The target was a DUF4268 domain-containing protein from Aquimarina algiphila, possibly a single domain of the full protein.

Target sequence: MDFWKKYNKTIKMKLEEIQKQIEEILKSKLNHLKVSLDDNLETGDFVISVWWNDSEIELTGNYEHNESFMGNKKDILNIYNNEILPFIKSK

The site lay mostly on strands, comprising target Ser36, Asp38, Asp45, Val47, Ser49, Trp51 and Asn66 through Asn72, with Thr43, Gly61 and Asn62 in loops. The binder was a helical miniprotein of 90 residues, initially with no reliable pose on the target.

Starting binder sequence: MAAFSFGKGLSERQRRFVESALRKADRLLEEGREEEAREALRKMLQIQKNMASKRGIPVEEYLEALRELEKEEDLRRLVERFREELRRNQ

Modelled complex:
Amino acid sequence: MDFWKKYNKTIKMKLEEIQKQIEEILKSKLNHLKVSLDDNLETGDFVISVWWNDSEIELTGNYEHNESFMGNKKDILNIYNNEILPFIKSK
Amino acid sequence: MAAFSFGKGLSERQRRFVESALRKADRLLEEGREEEAREALRKMLQIQKNMASKRGIPVEEYLEALRELEKEEDLRRLVERFREELRRNQ
Repeated sequence: MDFWKKYNKTIKMKLEEIQKQIEEILKSKLNHLKVSLDDNLETGDFVISVWWNDSEIELTGNYEHNESFMGNKKDILNIYNNEILPFIKSK
Repeated sequence: MAAFSFGKGLSERQRRFVESALRKADRLLEEGREEEAREALRKMLQIQKNMASKRGIPVEEYLEALRELEKEEDLRRLVERFREELRRNQ
């Protein structure tokens, strides 16, 4: 594997793609799933928040469950592999 | 056992997130968008509650703050209270 392909694969792990992956995998497993992304372009800091309910209650701001992942874009691969992916697999 | 107040033991990243949410709530209130400000504060509190729970820190003060948020008619007062707590617990 050449360096450029490996480098591009790592750099192209974008927050939006992670958000969509969480949505796609978990939408069939969790009720009323919402995934939000807060991204600070100046600092590179981000928060990915996952919200869901076990019940059929409306999502108007009263979520039963939350899981949040905070970090910086330069650490995204580590946060993905050690925090986000294990969370996805636990569901 | 010591009761934790809002803002105690926050990491620098958590502190920046809370400060950003408080600024967002202030902007929304200035624009008359009260329900959006309430939602921003609710999301912030729920995230902090989850992180406290994961660390084994009692969540009762966050639950109380969430109850106050739903009853509060003057969100500016609540934002200022959260700001004071954040300063006190630096």

Nothing was measured experimentally; all structures and binding effects were computed. Each variant was made from, and compared with, the best design up to that point, called the reference. All mutations were in the binder.

For Lys43Leu/Asn50Pro, predicted binding was lower, and the starting design remained the reference. Neither had a reliable pose, so contacts offered no explanation, although proline may have disturbed helix 2.

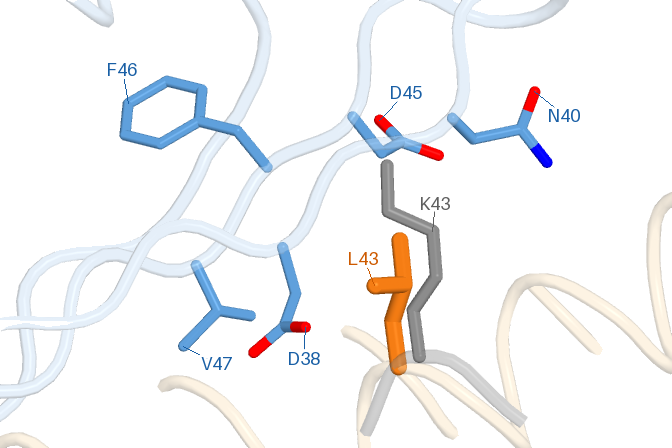
Lys43Leu near target Asp38, Asp45 and Val47, with the old binder overlaid on the new pose (old side chain gray, new orange, target residues blue). The close-ups each come from a single predicted structure, whose polar contacts are dashed; the text goes by what most predictions agree on, which may be fewer bonds.

Compared with the reference, the binder carrying Phe17Ala/Ile47Ala showed about the same predicted affinity and was not kept. Trimming these hydrophobic side chains in helices 1 and 2 revealed little, since the pose was uncertain both before and after.

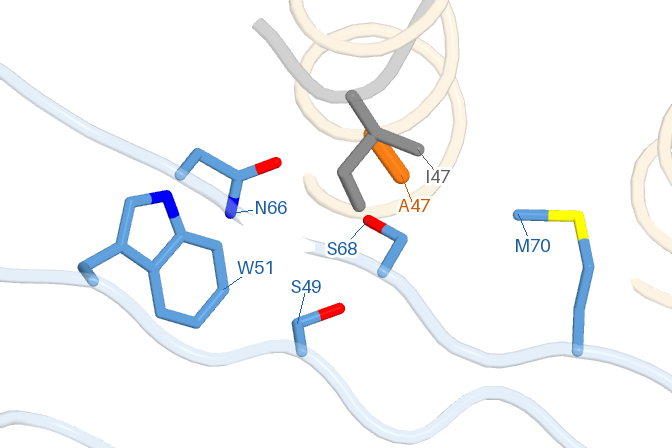
Ile47Ala with target Ser49, Trp51, Asn66, Ser68 and Met70.

The Met51Phe variant's affinity was estimated to be far higher, and it became the reference. A credible pose emerged, with the new ring on helix 2 lying against target Ser68, Phe69 and Met70. A more rigid hydrophobic side chain than methionine may have helped seat the helix on this strand.

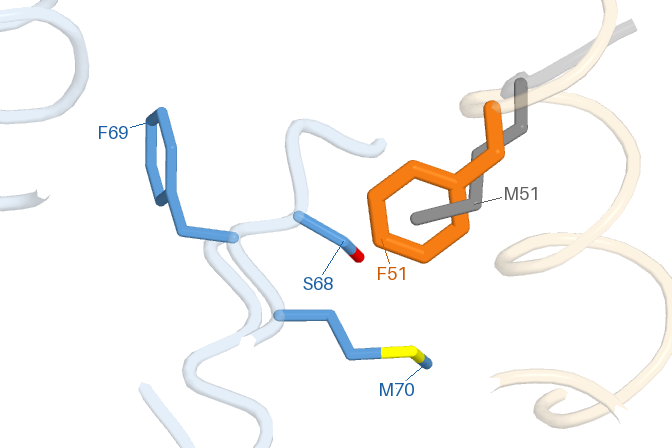
Met51Phe with target Ser68, Phe69 and Met70.

Variant Phe17Tyr/Gln46Asn/Leu63Glu was modelled as an improved binder and was carried forward. Tyr17 kept phenylalanine's contacts with target Val47 and Met70. The shorter Asn46 still touched target Trp51 but lost a hydrogen bond to the backbone of target Tyr63, while binder position 63, in helix 3, made no lasting contact either way. Binder Lys43 gained a salt bridge to target Asp38, which may have helped, but no single mutation could be credited.

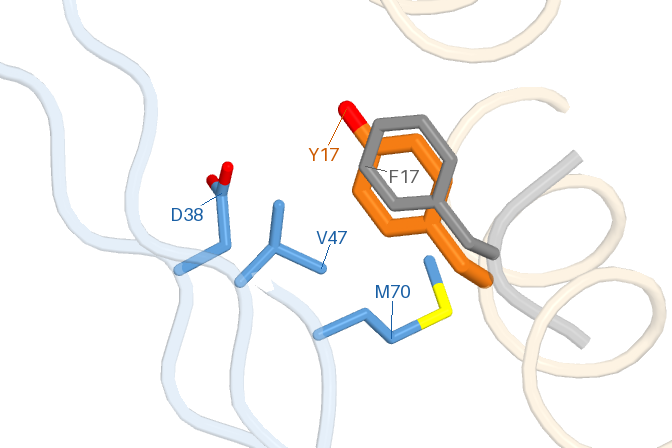
Phe17Tyr with target Asp38, Val47 and Met70.

Following Glu39Asp/Phe51Leu, predicted affinity increased, and this variant became the reference. In helix 2, Asp39 gave up glutamate's salt bridge to target Lys34, and Leu51 retained only target Met70 among the ring's partners. These losses did not explain the gain, but an aromatic ring at binder position 51 was evidently dispensable.

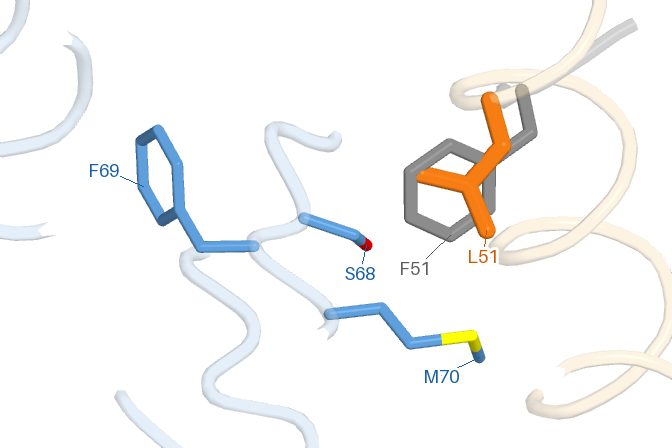
Phe51Leu with target Ser68, Phe69 and Met70.

Carrying Arg13Asn/Asn50Val/Leu51Ala, the binder had a much weaker predicted interaction and was set aside. No reliable pose remained. Arg13, in helix 1, had formed a salt bridge with target Asp45 and a hydrogen bond to the backbone of target Gly71. Binder Asn50 had hydrogen-bonded to the target backbone at Asn66 and Ser68, which a valine side chain cannot do, and alanine offered target Met70 less surface than leucine. Any of these changes could have contributed.

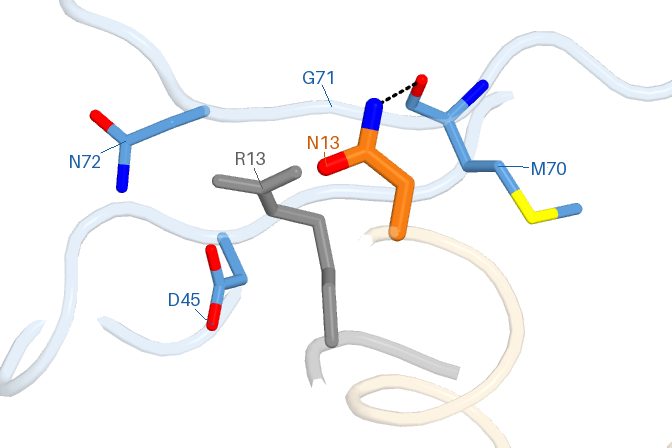
Arg13Asn with target Asp45, Met70, Gly71 and Asn72.

For Arg16Thr/Gln48Tyr, predicted binding was far lower, so the reference stood. The pose became uncertain. Arg16, in helix 1, had supplied a second salt bridge to target Asp45, impossible for a neutral threonine. Gln48, in helix 2, had only grazed target Met70, and the effect of a bulky ring there could not be separated out.

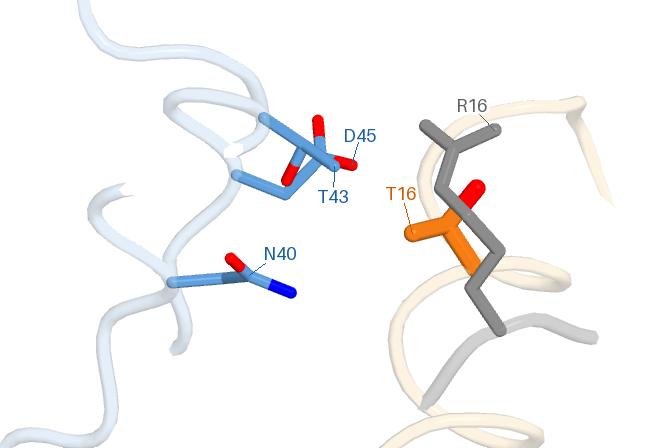
Arg16Thr with target Asn40, Thr43 and Asp45.

Against the reference, Gln14Glu/Arg16Ile/Lys43Val showed a large loss of predicted affinity and was dropped. It had no dependable pose. Binder Gln14 had rested on target Met70, Arg16 had paired with target Asp45, and Lys43 had paired with target Asp38 while lying against target Trp51. Removing two positive charges and adding a negative one probably suited this acidic surface poorly.

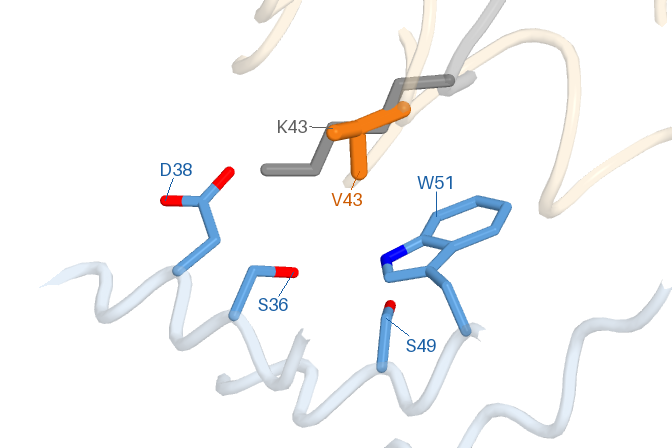
Lys43Val with target Ser36, Asp38, Ser49 and Trp51.

The affinity of Leu51Gln was estimated to be lower than that of the reference, which was retained. Glutamine still touched target Met70 and added hydrogen bonds to the backbone and side chain of target Ser68, to which binder Asn50 also gained a bond. These bonds may not have repaid the cost of removing water from a polar amide.

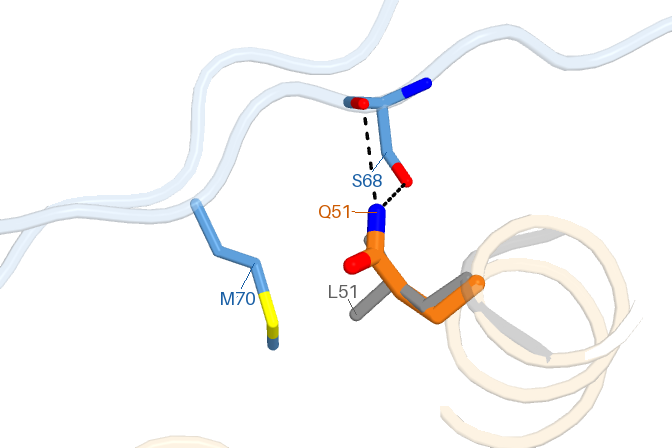
Leu51Gln with target Ser68 and Met70.

Variant Arg13Thr/Ile47Thr was modelled as a severely compromised binder and was not kept. Thr13 still touched target Met70 and Gly71 but lost both the salt bridge and the backbone hydrogen bond. Binder Ile47 had nestled against target Val47, Ser49, Trp51 and Ser68, whereas the smaller, more polar threonine only brushed the surface. Both helices thus appeared to lose some grip.

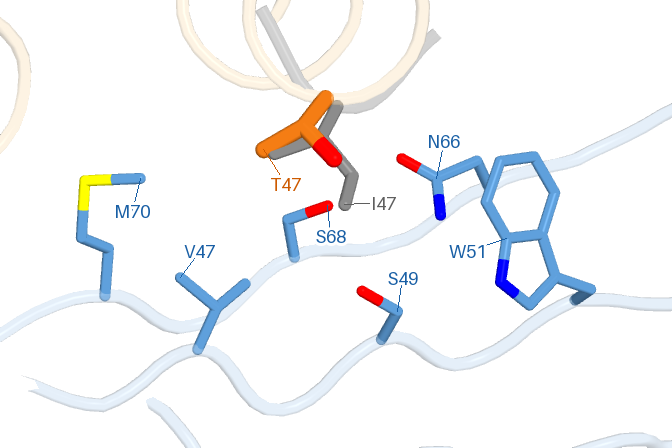
Ile47Thr with target Val47, Ser49, Trp51, Asn66, Ser68 and Met70.

After Tyr17Phe/Arg42His, computed affinity decreased, leaving the reference unchanged. In that reference, Tyr17 also touched target Asp38; without the hydroxyl, phenylalanine kept only target Val47 and Met70. The shorter His42, in helix 2, lost arginine's hydrogen bond to target Asn62. Either loss could have mattered.

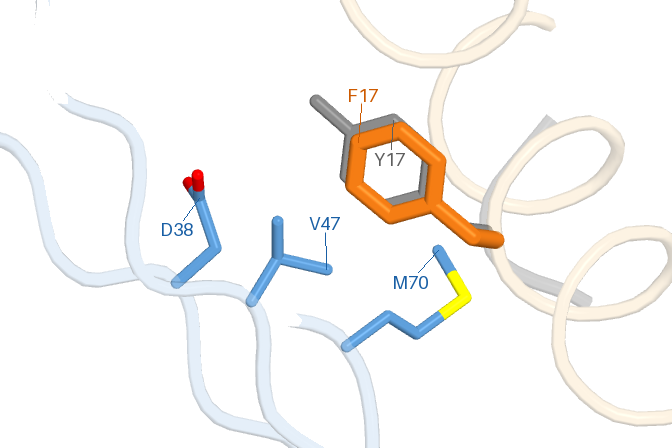
Tyr17Phe with target Asp38, Val47 and Met70.

With Arg13Lys/Gln48Glu, the predicted interaction was much weaker, and the variant was discarded. Lys13 touched target Met70 but no longer engaged Asp45 or Gly71, while Glu48, like glutamine, hardly met the target. Binder Lys43 gained contacts with target Ser36 and Asp38, but binder Ile47 lost target Val47 and Ser68, and binder Asn50 lost target Glu67, suggesting that helix 2 had shifted.

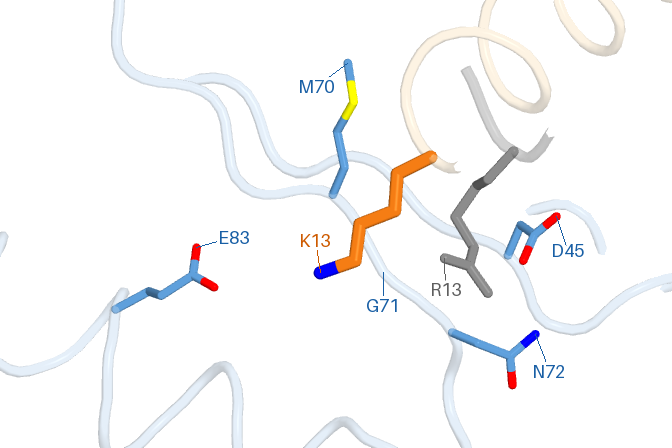
Arg13Lys with target Asp45, Met70, Gly71, Asn72 and Glu83.

For Arg13Glu/Arg16Gln/Lys43Asn, binding was predicted to be far lower, and the reference stayed. No trustworthy pose was found. All three of the binder's positive partners for target Asp38 and Asp45 were gone, and Glu13 would be expected to repel the aspartate that arginine had attracted.

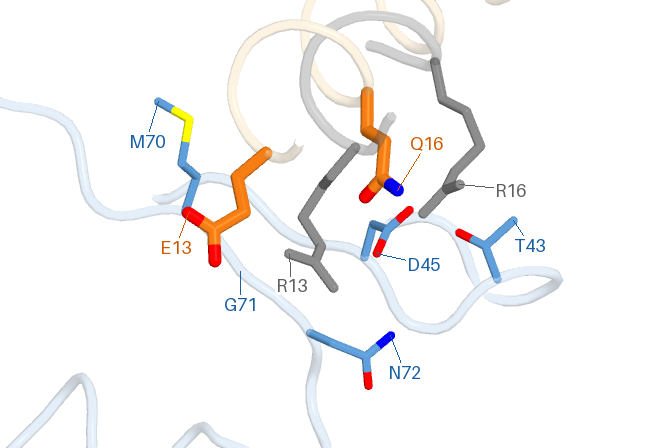
Arg13Glu and Arg16Gln with target Thr43, Asp45, Met70, Gly71 and Asn72.

Relative to the reference, Gln14Tyr/Gln48Asn/Lys54Arg showed a steep loss of predicted affinity and was not pursued. Its pose was unreliable. Lys54, in helix 2, had formed a salt bridge with target Glu67 and a hydrogen bond to the backbone of target Ser68. Arginine preserved the charge but changed the shape, and both glutamines bordering target Met70 were replaced too, so the cause remained unresolved.

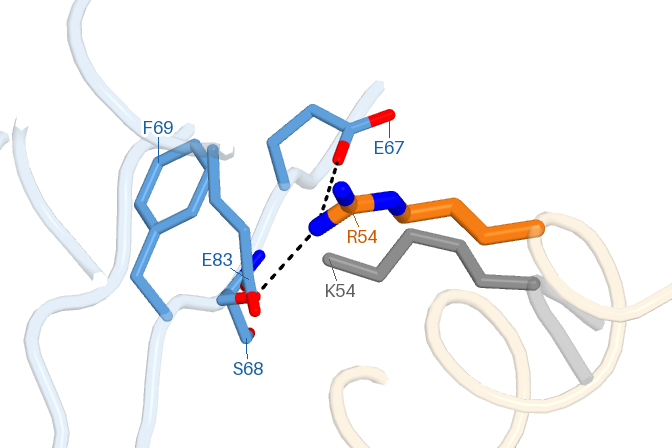
Lys54Arg with target Glu67, Ser68, Phe69 and Glu83.

The Gln48Asp variant's affinity was estimated to be far below that of the reference, which was kept. Only a glancing contact with target Met70 disappeared, too little to explain the drop. Aspartate's weak helix propensity, or its charge near an acidic target, may have been responsible.

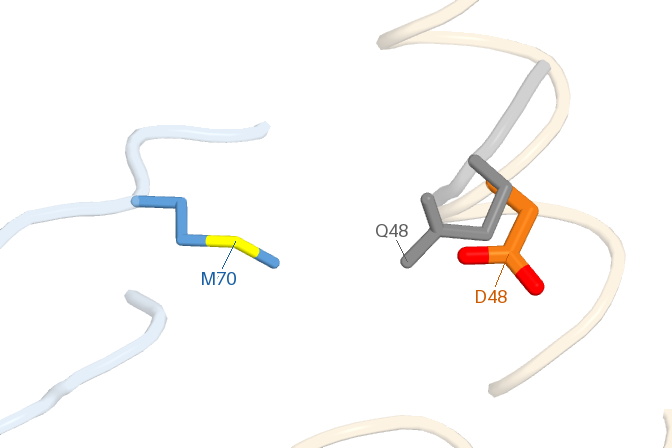
Gln48Asp with target Met70.

Variant Gln14Glu/Tyr17Arg/Asn50Glu was modelled as a much poorer binder and was set aside. It lacked a reliable pose. Charges had replaced the two helix 1 residues at these positions that covered target Met70. Glu50, unlike asparagine, could not donate side-chain hydrogen bonds and might have repelled target Glu67.

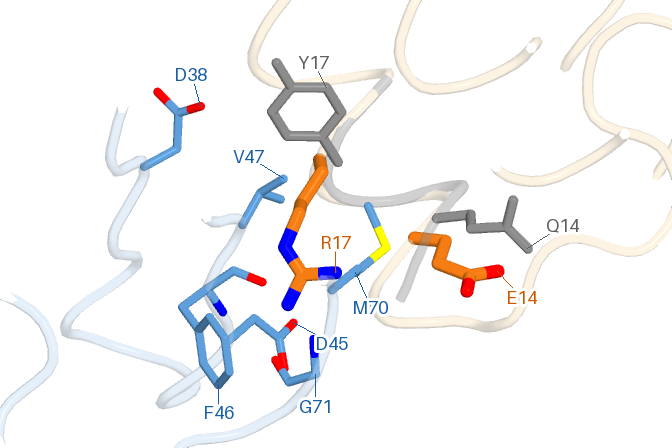
Tyr17Arg and Gln14Glu, overlaid on the earlier design's pose, with target Asp38, Asp45, Val47 and Met70.

Following Arg13Lys alone, predicted affinity fell sharply, and the reference held. The pose became uncertain even though the charge was conserved. Arginine's broad guanidinium group can donate hydrogen bonds in several directions, which probably let it engage target Asp45 and the Gly71 backbone together in a way lysine could not.

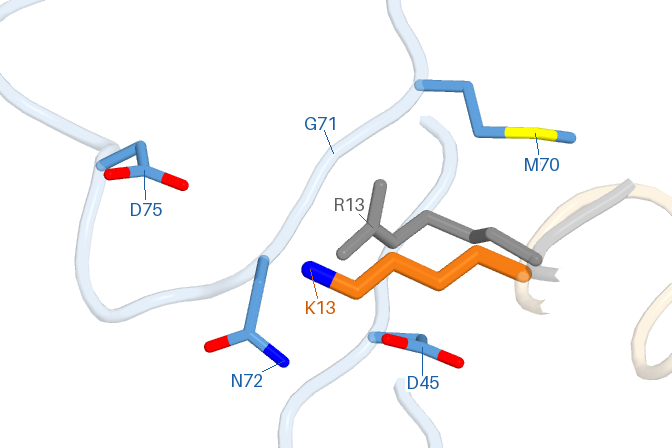
Arg13Lys, overlaid on the earlier design's pose, with target Asp45, Met70, Gly71, Asn72 and Asp75.

Carrying Leu51His, the binder formed a weaker predicted interaction and was not kept. Histidine exchanged packing on target Met70 for a hydrogen bond to target Ser68. Binder Arg13 left target Asp45 for Glu83 and the Met70 backbone, binder Ile47 lost target Val47, and the binder's Asn46 backbone bonded to target Asn66. As with glutamine, new polar bonds seemed a poor substitute for leucine's nonpolar fit.

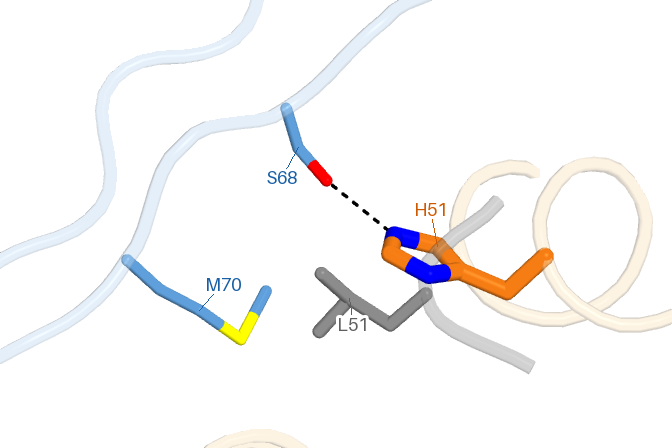
Leu51His with target Ser68 and Met70.

For Arg16Ala/Leu51Tyr, predicted binding was far lower, and the reference was retained. Ala16 made no lasting contact, and Tyr51 only skimmed target Ser68 and Met70. Binder Arg13 also let go of target Asp45, leaving it without either arginine, and binder Gln14 lost target Met70. New hydrogen bonds from binder Arg13 to the target Met70 backbone and from the binder's Asn46 backbone to target Asn66 apparently did not compensate.

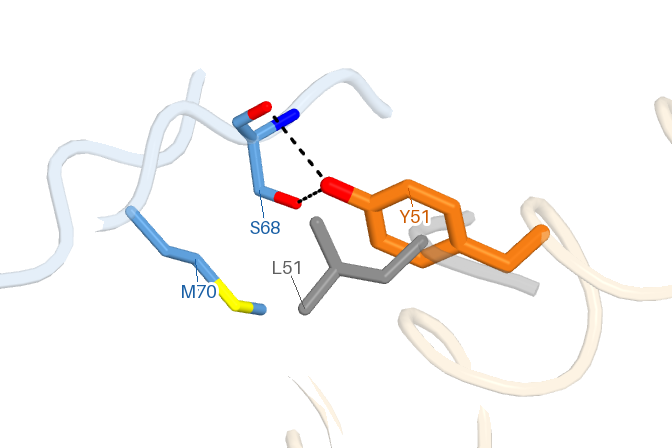
Leu51Tyr with target Ser68 and Met70.

The best design overall was the reference established by Glu39Asp/Phe51Leu, differing from the start by Phe17Tyr/Glu39Asp/Gln46Asn/Met51Leu/Leu63Glu. It was predicted to bind far better than the start, with a confidently modelled interface.

Final binder sequence: MAAFSFGKGLSERQRRYVESALRKADRLLEEGREEEARDALRKMLNIQKNLASKRGIPVEEYEEALRELEKEEDLRRLVERFREELRRNQ

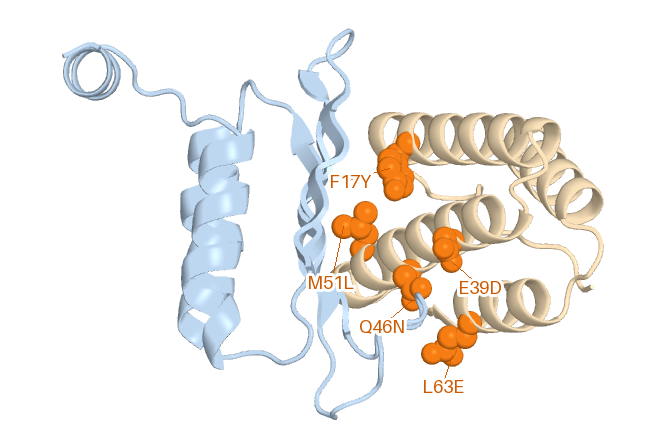
The final complex, with the target pale blue, the binder pale orange and side chains that differ from the start as orange spheres.

The predictions favored two helices presenting a nonpolar center flanked by positive charges. In the center, binder Ile47 lay against target Val47 and Trp51, Asn46 also touched that tryptophan, and binder Gln14, Tyr17 and Leu51 gathered around target Met70. Binder position 51 did well with leucine or phenylalanine; glutamine and histidine fell short of leucine despite their hydrogen bonds.

Around this center, the models favored arginine specifically at binder position 13, spanning target Asp45 and Gly71. Binder Arg16, Lys43 and Lys54 paired with target Asp45, Asp38 and Glu67, respectively, while binder Asn50 bonded to the strand backbone and Arg42 to target Asn62. These appeared worth preserving, though none was tested alone. The predictions argued most clearly against lysine at binder position 13 and aspartate at 48, where even a residue with little target contact proved sensitive, and more tentatively against removing positive charge opposite the target's acidic residues.